A lysine projects from a helix on a response regulator receiver protein from Niabella, placing a positive charge at the edge of a patch of hydrophobic side chains. This surface is the target site for an antibody Fv, made of a heavy and a light variable domain. None of the binders described here has been made or assayed, so all structures and binding effects are predictions.

Target sequence: MKTGKEIFIVDDDSIHRLLMSKLFARQNKGYKLDFFENGQKAMDVLETAIADNPSGIPDIILLDIEMPVMNGWQFMNKYRLLPPEIKDRISVYMVSSSFSDEDQERVKSYPEIVDYIVKPLRIEKIIELMN

Starting antibody: VH: QVQLVQSGAEVKKPGASVKVSCKASGYSNNISFLNWVRQATGQGLEWMGWMDPDDGDTGYAQKFQGRVTMTRNTSISTAYMELSSLRSEDTAVYYCARQEFDFDSVEYKETDVWGQGTTVTVSS VL: QSVLTQPPSVSAAPGQKVTISCSGSSSNIGSRNVYWYQQLPGTAPKLLIYSNNKRQSGIPDRFSGSKSGTSATLGITGLQTGDEADYYCGTYENSSEVTYVFGGGTKLTVL

Predicted complex (target, then binder):
Amino acid sequence: MKTGKEIFIVDDDSIHRLLMSKLFARQNKGYKLDFFENGQKAMDVLETAIADNPSGIPDIILLDIEMPVMNGWQFMNKYRLLPPEIKDRISVYMVSSSFSDEDQERVKSYPEIVDYIVKPLRIEKIIELMN
Amino acid sequence: QVQLVQSGAEVKKPGASVKVSCKASGYSNNISFLNWVRQATGQGLEWMGWMDPDDGDTGYAQKFQGRVTMTRNTSISTAYMELSSLRSEDTAVYYCARQEFDFDSVEYKETDVWGQGTTVTVSS
Amino acid sequence: QSVLTQPPSVSAAPGQKVTISCSGSSSNIGSRNVYWYQQLPGTAPKLLIYSNNKRQSGIPDRFSGSKSGTSATLGITGLQTGDEADYYCGTYENSSEVTYVFGGGTKLTVL
């Protein structure tokens, strides 16, 4: 029985989400990706999974910094309040087209963040994280 | 090389529908969307929506929701845009335009191919 | 449409330089790639610049693009009478659905 990782991709770019979804569908390997247009929608699903469906908790969150409604930093401020046993199950990566010195310092202030990834977010990188 | 050839000019009455065709020649392994764009005389470009010719997936501009339908017939490499409940304000040149994206990454790769345009005139 | 704002017209003499601005917001130009199109009289538009500053194949290097904040600029140097056209910026709008928007267009006159 194969157990694959589930990734939340939190990205406000609708064409980027659509293209990524189509690219992974063409791989025809049953990758488990869930796409969210902002941090709030991702947080809502995460909180519901924690409460009601532990199998719906992702293994990885790819979190864009710049988003409307709830940006990546606002997401992390809510995320860090979650129980440690939940956070231990999830690897969070920050994603941006560029990381200023200020952004890089800010990443360090969140021990929950595994690393950052500079866009473009390559399909090979995502597959690597899932394996 | 991909080329797009559109159907000929149409004259319609208010309340009718029009269906413009866009035939593609040539193929690419890249993901591509077919966009529909219109332009009234002396006006700017107006995006109407996109269609993925591979799976038929579509997205329409809010202004045209409920009046536009974009389809394709893969066996003849032809896409269609149908606009219903026509008004005089729909008088315009209608273009199909193909946009391609990089197959192996999320980075955009733009290849720009436009059809020659189809004039639709709506008059009573 | 006021989503992307371009000057309605610009003019310059042959051999000179001109710039065409495109002003948007954080939900489009500020967070998305900008595209520039040329439409010669009586023809379909064609892409000049994609991904903010990359020239489409076959476009001479006297055409350039740049982006800063929520604004983008098309630059044309060494103006030729054949550059007389309408120029449009375009970009995706940040929304839950894929949405594309064009600027209102700028008519370039070469005098």
């Amino acid at each position: 029985m194969k157990t694959g990782k589930e990734i939340f991709i939190v990205d406000d770019d609708s064409i980027h989400r659509l293209l990524m979804s189509k690219l992974f569908a063409r791989q025809n390997k049953g990758y488990k990706l869930d796409f969210f247009e902002n941090g709030q929608k991702a947080m809502d699903v995460l909180e519901t999974a924690i409460a009601d469906n532990p199998s719906g908790i992702p293994d990885i969150i790819l979190l864009d910094i710049e988003m409307p409604v709830m940006n990546g930093w606002q997401f992390m401020n809510k995320y860090r309040l979650l129980p440690p046993e939940i956070k231990d199950r999830i690897s969070v990566y920050m994603v941006s087209s560029s990381f200023s010195d200020e952004d890089q310092e800010r990443v360090k202030s969140y021990p929950e963040i595994v690393d950052y990834i500079v866009k473009p977010l390559r399909i090979e990188k995502i597959i690597e994280l899932m394996n | 090389q991909v080329q797009l050839v559109q159907s000929g000019a149409e004259v319609k009455k208010p309340g009718a529908s029009v269906k413009v065709s866009c035939k593609a020649s040539g193929y690419s392994n890249n993901i591509s969307f077919l966009n529909w764009v219109r332009q009234a005389t002396g006006q700017g470009l107006e995006w109407m929506g996109w269609m993925d010719p591979d799976d038929g997936d579509t997205g329409y501009a809010q202004k045209f929701q409920g009046r536009v339908t974009m389809t394709r017939n893969t066996s003849i490499s032809t896409a269609y845009m149908e606009l219903s409940s026509l008004r005089s304000e729909d008088t315009a040149v209608y273009y199909c335009a193909r946009q391609e994206f990089d197959f192996d990454s999320v980075e955009y790769k733009e290849t720009d191919v436009w059809g020659q345009g189809t004039t639709v005139t709506v008059s009573s | 449409q006021s989503v992307l704002t371009q000057p309605p017209s610009v003019s310059a003499a042959p051999g000179q330089k001109v710039t065409i601005s495109c002003s948007g917001s954080s939900s489009n130009i500020g967070s998305r790639n900008v595209y520039w199109y040329q439409q010669l009289p009586g023809t379909a538009p064609k892409l000049l610049i994609y991904s903010n500053n990359k020239r489409q194949s076959g476009i001479p290097d006297r055409f350039s693009g740049s982006k800063s904040g929520t604004s983008a600029t098309l630059g044309i140097t060494g103006l030729q009478t054949g550059d007389e056209a309408d120029y449009y910026c375009g970009t995706y709008e940040n929304s839950s659905e894929v949405t594309y928007v064009f600027g209102g267009g700028t008519k370039l006159t070469v005098l």

Residues are numbered sequentially along each chain, not by an antibody scheme. In the starting model the lysine, target Lys22, forms salt bridges with heavy Asp52, Asp55 and Asp57. Each variant is compared with the parent sequence, meaning the best design up to that point.

The first variant combines heavy F103M with light N94F/E97D. In the parent sequence, heavy Phe103 rests against target Arg26, light Asn94 hydrogen-bonds to target Asp12, and the backbone of light Glu97 bonds to target Ser14. Computed binding goes down. The methionine adds contact with target Leu23 and the new phenylalanine meets target Asp12 and Pro68, but both hydrogen bonds disappear, which may outweigh the added packing.

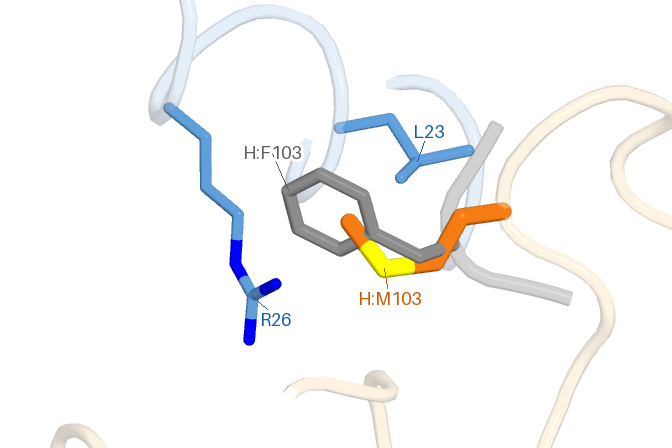
Heavy F103M beside target Leu23 and Arg26, with the old side chain gray, the new one orange and target residues blue. Dashes in these pictures mark polar contacts in a single prediction; only those that persist from model to model count as bonds in the text.

Light E93S/S96H alters CDR-L3, where Glu93 grazes target Ser14 and the Ser96 backbone bonds to target Arg17. Predicted affinity falls. The histidine bonds to target Lys41 instead, while the heavy chain gains some contacts and loses others. These mixed effects offer no clear cause.

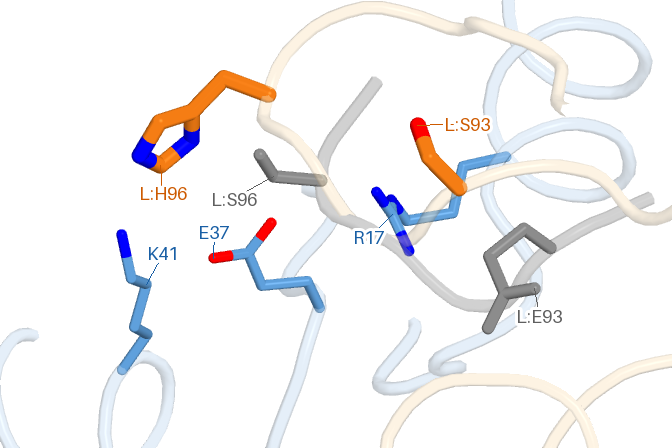
Light E93S/S96H with target Arg17, Glu37 and Lys41.

Heavy F101Y comes together with light R32W. Heavy Phe101, in CDR-H3, lies on target Ile15 and Leu19, and light Arg32, in CDR-L1, forms salt bridges with target Asp12 and Asp13. By the model, this variant is far less likely to bind. It has no reliable bound structure to inspect, though a hydroxyl on the hydrophobic patch or a bulky ring beside the aspartates could each fit poorly.

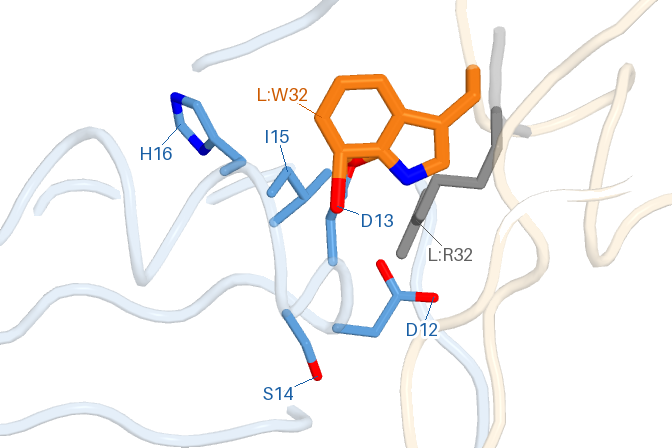
Light R32W beside the target stretch from Asp12 to His16.

Heavy F101A/E107W replaces the same phenylalanine along with Glu107, which touches target Pro120. Computed binding drops steeply, and the antibody cannot be placed with confidence. Alanine would leave target Ile15 and Leu19 less covered, but the large tryptophan may share the blame.

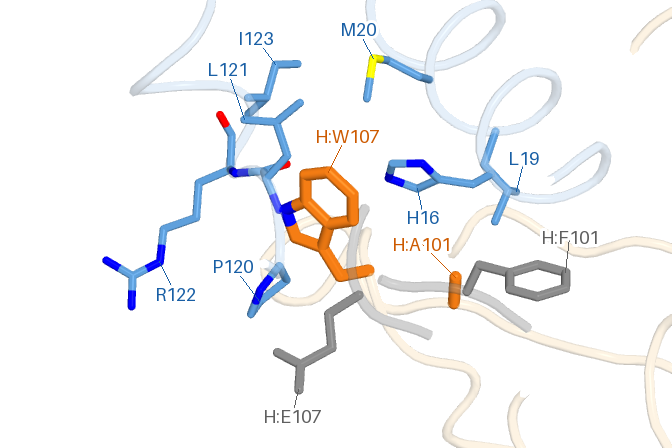
Heavy F101A/E107W laid onto the parent pose, with target His16, Leu19, Met20 and Pro120 to Ile123.

In heavy W50V/D112M, the CDR-H2 tryptophan being replaced leans on target Leu18, while the CDR-H3 aspartate has no lasting target contact. Predicted affinity rises, and this variant becomes the parent sequence. Neither new residue engages the target steadily, and heavy Asp57 loses its salt bridge. However, heavy Phe103 now settles against target Leu19, Leu23 and Pro120, so the benefit may come indirectly from better seating of CDR-H3.

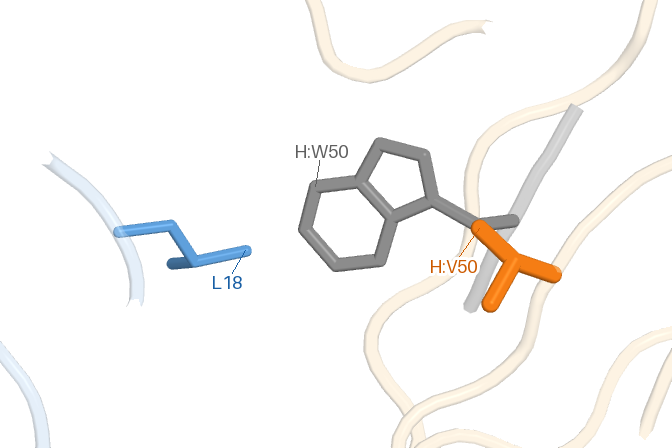
Heavy W50V next to target Leu18.

Heavy F33L is paired with light R32S. Heavy Phe33 spans target Ile15, Leu18, Leu19 and Lys22, and light Arg32 still pairs with target Asp12 and Asp13. Computed binding goes up, and both changes are kept. The leucine touches only target Leu18, and the serine hydrogen-bonds to target Asp13. Light Glu93 gains a backbone bond to target Ser14, and light Asn94 packs against target Asp12. Smaller side chains may let neighboring loops fit more closely, compensating for the lost salt bridges.

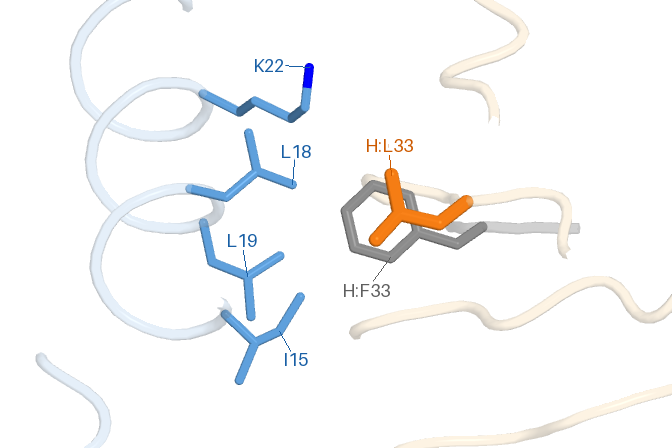
Heavy F33L among target Ile15, Leu18, Leu19 and Lys22.

Heavy I31Q/E107Q introduces glutamine at two sites. Ile31, in CDR-H1, nestles against target Lys22, Leu23 and Arg26, whereas Glu107 now only brushes target Arg122. The model finds the variant less likely to bind. Heavy Gln31 retains only the lysine contact, and heavy Asp54 loses its salt bridge to target Arg26. Isoleucine probably better suits a surface made of leucine and the hydrocarbon stems of lysine and arginine.

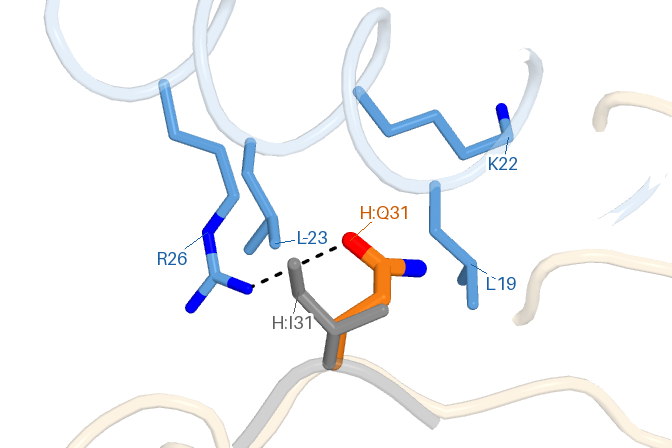
Heavy I31Q with target Leu19, Lys22, Leu23 and Arg26.

Light S32Y/E93H exchanges the serine bonded to target Asp13 and the glutamate whose backbone bonds to target Ser14. Predicted affinity falls sharply. No dependable pose emerges, but as with the earlier tryptophan, an aromatic ring at light position 32 may crowd the target's acidic loop.

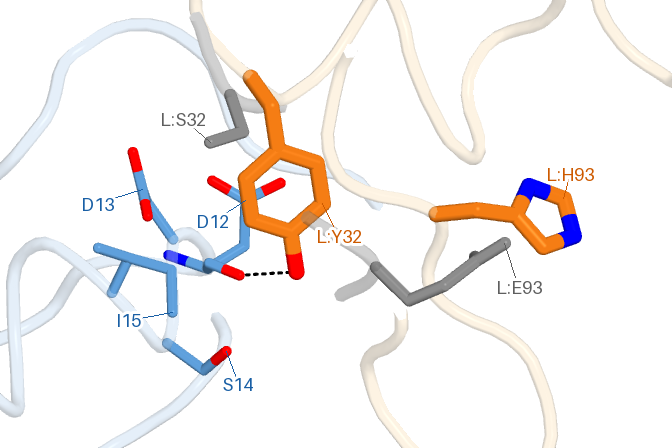
Light S32Y/E93H near target Asp12, Asp13, Ser14 and Ile15.

Heavy F101M with light Y92V replaces two rings, the first lying on target Leu19 and the second on target Ile15. Computed binding goes far down, leaving the bound arrangement uncertain. A flexible methionine and a short valine may be unable to cover these hydrophobic residues as broad rings do.

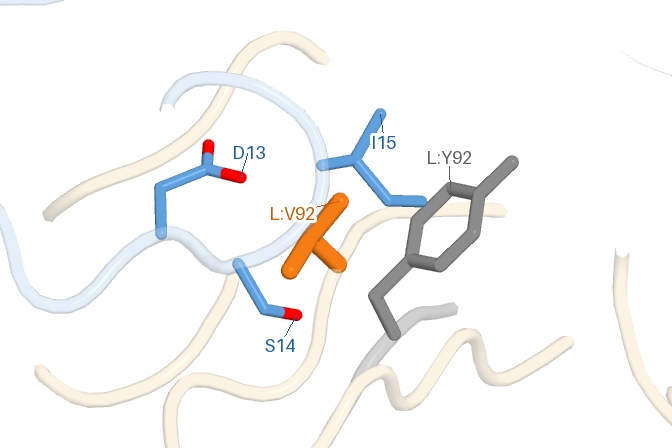
Light Y92V with target Asp13, Ser14 and Ile15.

Heavy V50W/F103Y is combined with light S95D. Heavy Val50 makes no stable target contact, heavy Phe103 covers target Leu19, Leu23 and Pro120, and the light Ser95 backbone bonds to target Arg17. Predicted affinity rises, and all three changes enter the parent sequence. The restored tryptophan meets target Leu18, and the tyrosine lies across target Leu19, Met20 and Leu23. Light Asp95 has no steady partner, but light Asn94 now bonds to target Ser14, and heavy Asp57 regains target Lys22. Fuller coverage of the helix may explain the gain. Tryptophan cannot be credited alone, since an earlier variant improved while removing it.

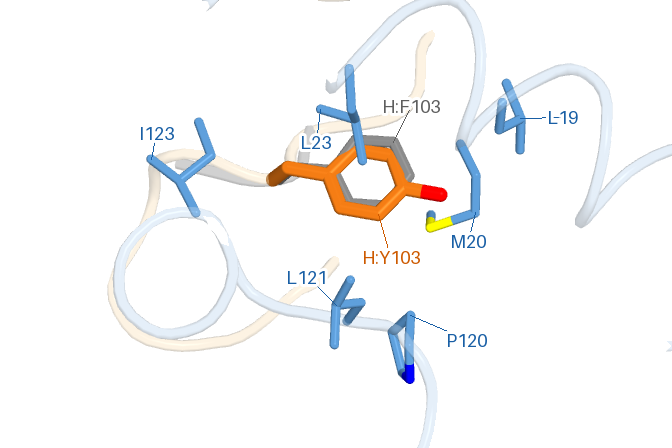
Heavy F103Y with target Leu19, Met20, Leu23, Pro120, Leu121 and Ile123.

Heavy N29Y/I31W alters CDR-H1, where the Asn29 backbone bonds to target Arg26 and Ile31 sits against target Lys22, Leu23 and Arg26. Binding becomes much less likely in the model. The tyrosine has no lasting contact. The tryptophan reaches target Leu19 as well, but heavy Tyr103 loses target Met20 and Leu23, suggesting that the larger ring competes with CDR-H3 for space.

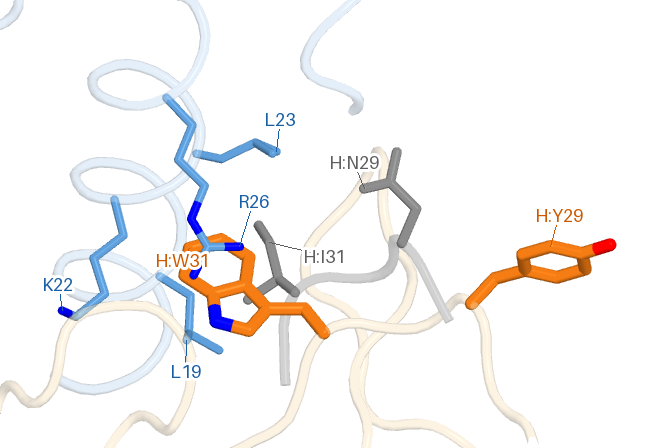
Heavy N29Y/I31W beside target Leu19, Lys22, Leu23 and Arg26.

Heavy I31W/V106Y replaces that isoleucine together with Val106, whose backbone bonds to target Arg122. Computed binding goes down by a wide margin. The tyrosine preserves the backbone bond, while the tryptophan trades target Leu23 for Leu18 and Leu19, and heavy Asp52 stops packing against target Lys22. Two poor results sharing I31W suggest that the ring is too large, although neither isolates it.

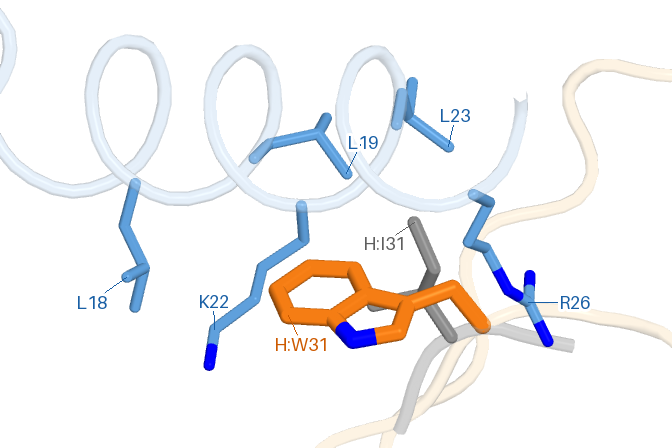
Heavy I31W among target Leu18, Leu19, Lys22, Leu23 and Arg26.

Heavy N30T/I31D/E107P changes the same isoleucine and two peripheral residues: Asn30 skims target Arg26, and Glu107 skims target Arg122. Predicted affinity falls a long way. Heavy Asp31 forms a salt bridge with target Arg26, but the isoleucine's packing is gone, as are backbone bonds to both arginines. A charge pair seems a poor substitute for that packing, and proline may also distort CDR-H3.

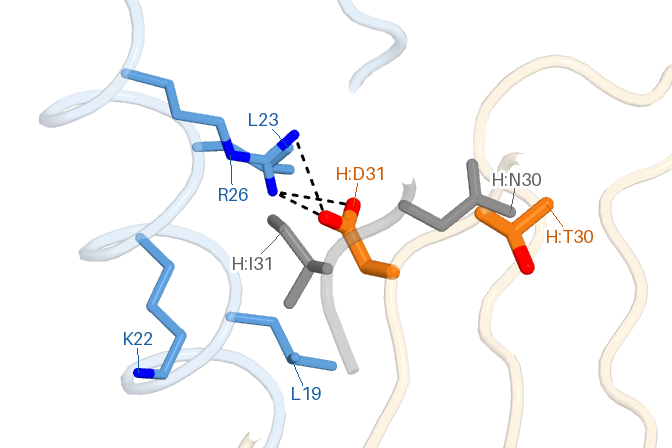
Heavy N30T/I31D with target Leu19, Lys22, Leu23 and Arg26.

Heavy N30Q/F101D comes with light S32K. In the parent sequence, heavy Asn30 lightly touches target Arg26, heavy Phe101 covers target Leu19, and light Ser32 bonds to target Asp13. The model rates this variant far less likely to bind. The antibody shifts, with heavy Asp101 pairing with target Arg122 and heavy Tyr103 leaving target Met20 and Leu23. Light Lys32 touches target Asp13 without the hydrogen bond. Putting a charge where a ring met leucine plausibly drives the rearrangement.

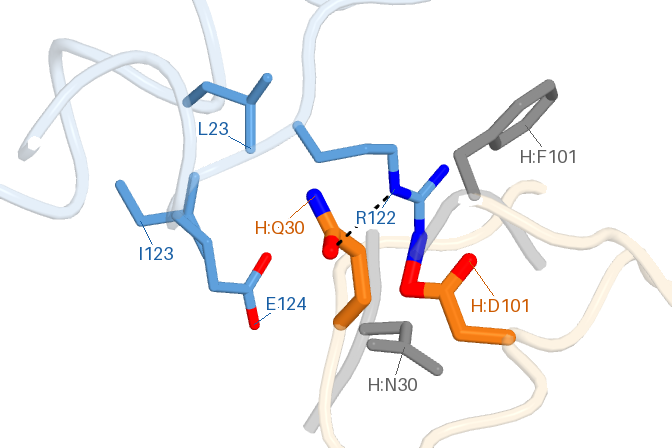
Heavy N30Q/F101D, with the parent laid onto the new pose, near target Leu23, Arg122, Ile123 and Glu124.

Heavy D104L is joined by light N94S. Heavy Asp104 makes only glancing contact with target Arg122 and Ile123, while light Asn94 touches target Asp13 and hydrogen-bonds to target Ser14. Computed binding is essentially unchanged, and the parent sequence stays. The leucine finds no steady partner. The serine bonds to the backbone of target Asp12, and the light Glu93 backbone picks up target Ser14, so one set of polar contacts appears to replace another.

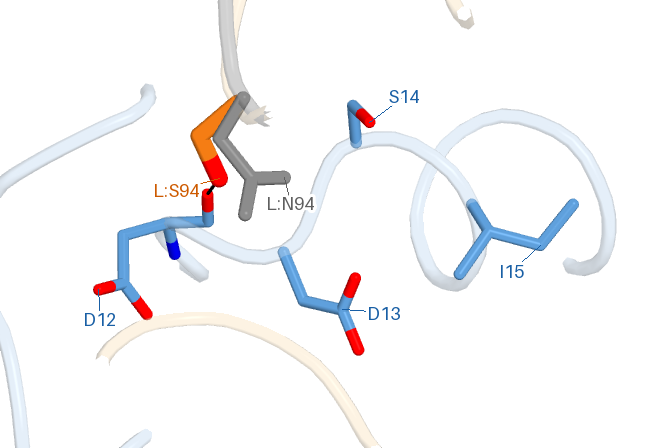
Light N94S beside target Asp12, Asp13, Ser14 and Ile15.

The best design overall carries heavy F33L/F103Y/D112M and light R32S/S95D, with heavy position 50 back at its original tryptophan. Its predicted affinity is far above that of the starting antibody, and its interface is modelled with confidence.

Final antibody: VH: QVQLVQSGAEVKKPGASVKVSCKASGYSNNISLLNWVRQATGQGLEWMGWMDPDDGDTGYAQKFQGRVTMTRNTSISTAYMELSSLRSEDTAVYYCARQEFDYDSVEYKETMVWGQGTTVTVSS VL: QSVLTQPPSVSAAPGQKVTISCSGSSSNIGSSNVYWYQQLPGTAPKLLIYSNNKRQSGIPDRFSGSKSGTSATLGITGLQTGDEADYYCGTYENDSEVTYVFGGGTKLTVL

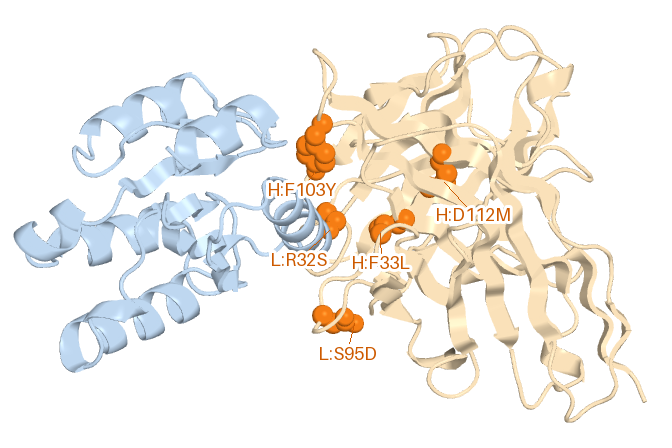
The whole final complex, with the target pale blue, the antibody pale orange and side chains that differ from the start as orange spheres.

Because every variant combines changes, the preferences at single positions remain inferences. The predictions favor aromatic cover for the target's hydrophobic helix: heavy Phe101 on target Leu19, heavy Tyr103 across target Leu19, Met20 and Leu23, and light Tyr92 on target Ile15. Light Val98 and heavy Trp50 cover target Leu18, though the tryptophan appears replaceable. Heavy position 31 suits a medium-sized hydrophobic side chain such as isoleucine.

Around this core, the favored design sets heavy Asp52, Asp55 and Asp57 against target Lys22 and offers backbone hydrogen bonds to target Arg26 and Arg122. Small polar residues at light positions 32 and 94 suit the target stretch from Asp12 to Ser14. The predictions argue against replacing heavy Phe101, placing bulky or polar residues at heavy position 31, putting rings at light position 32, or giving up hydrophobic packing for a new salt bridge.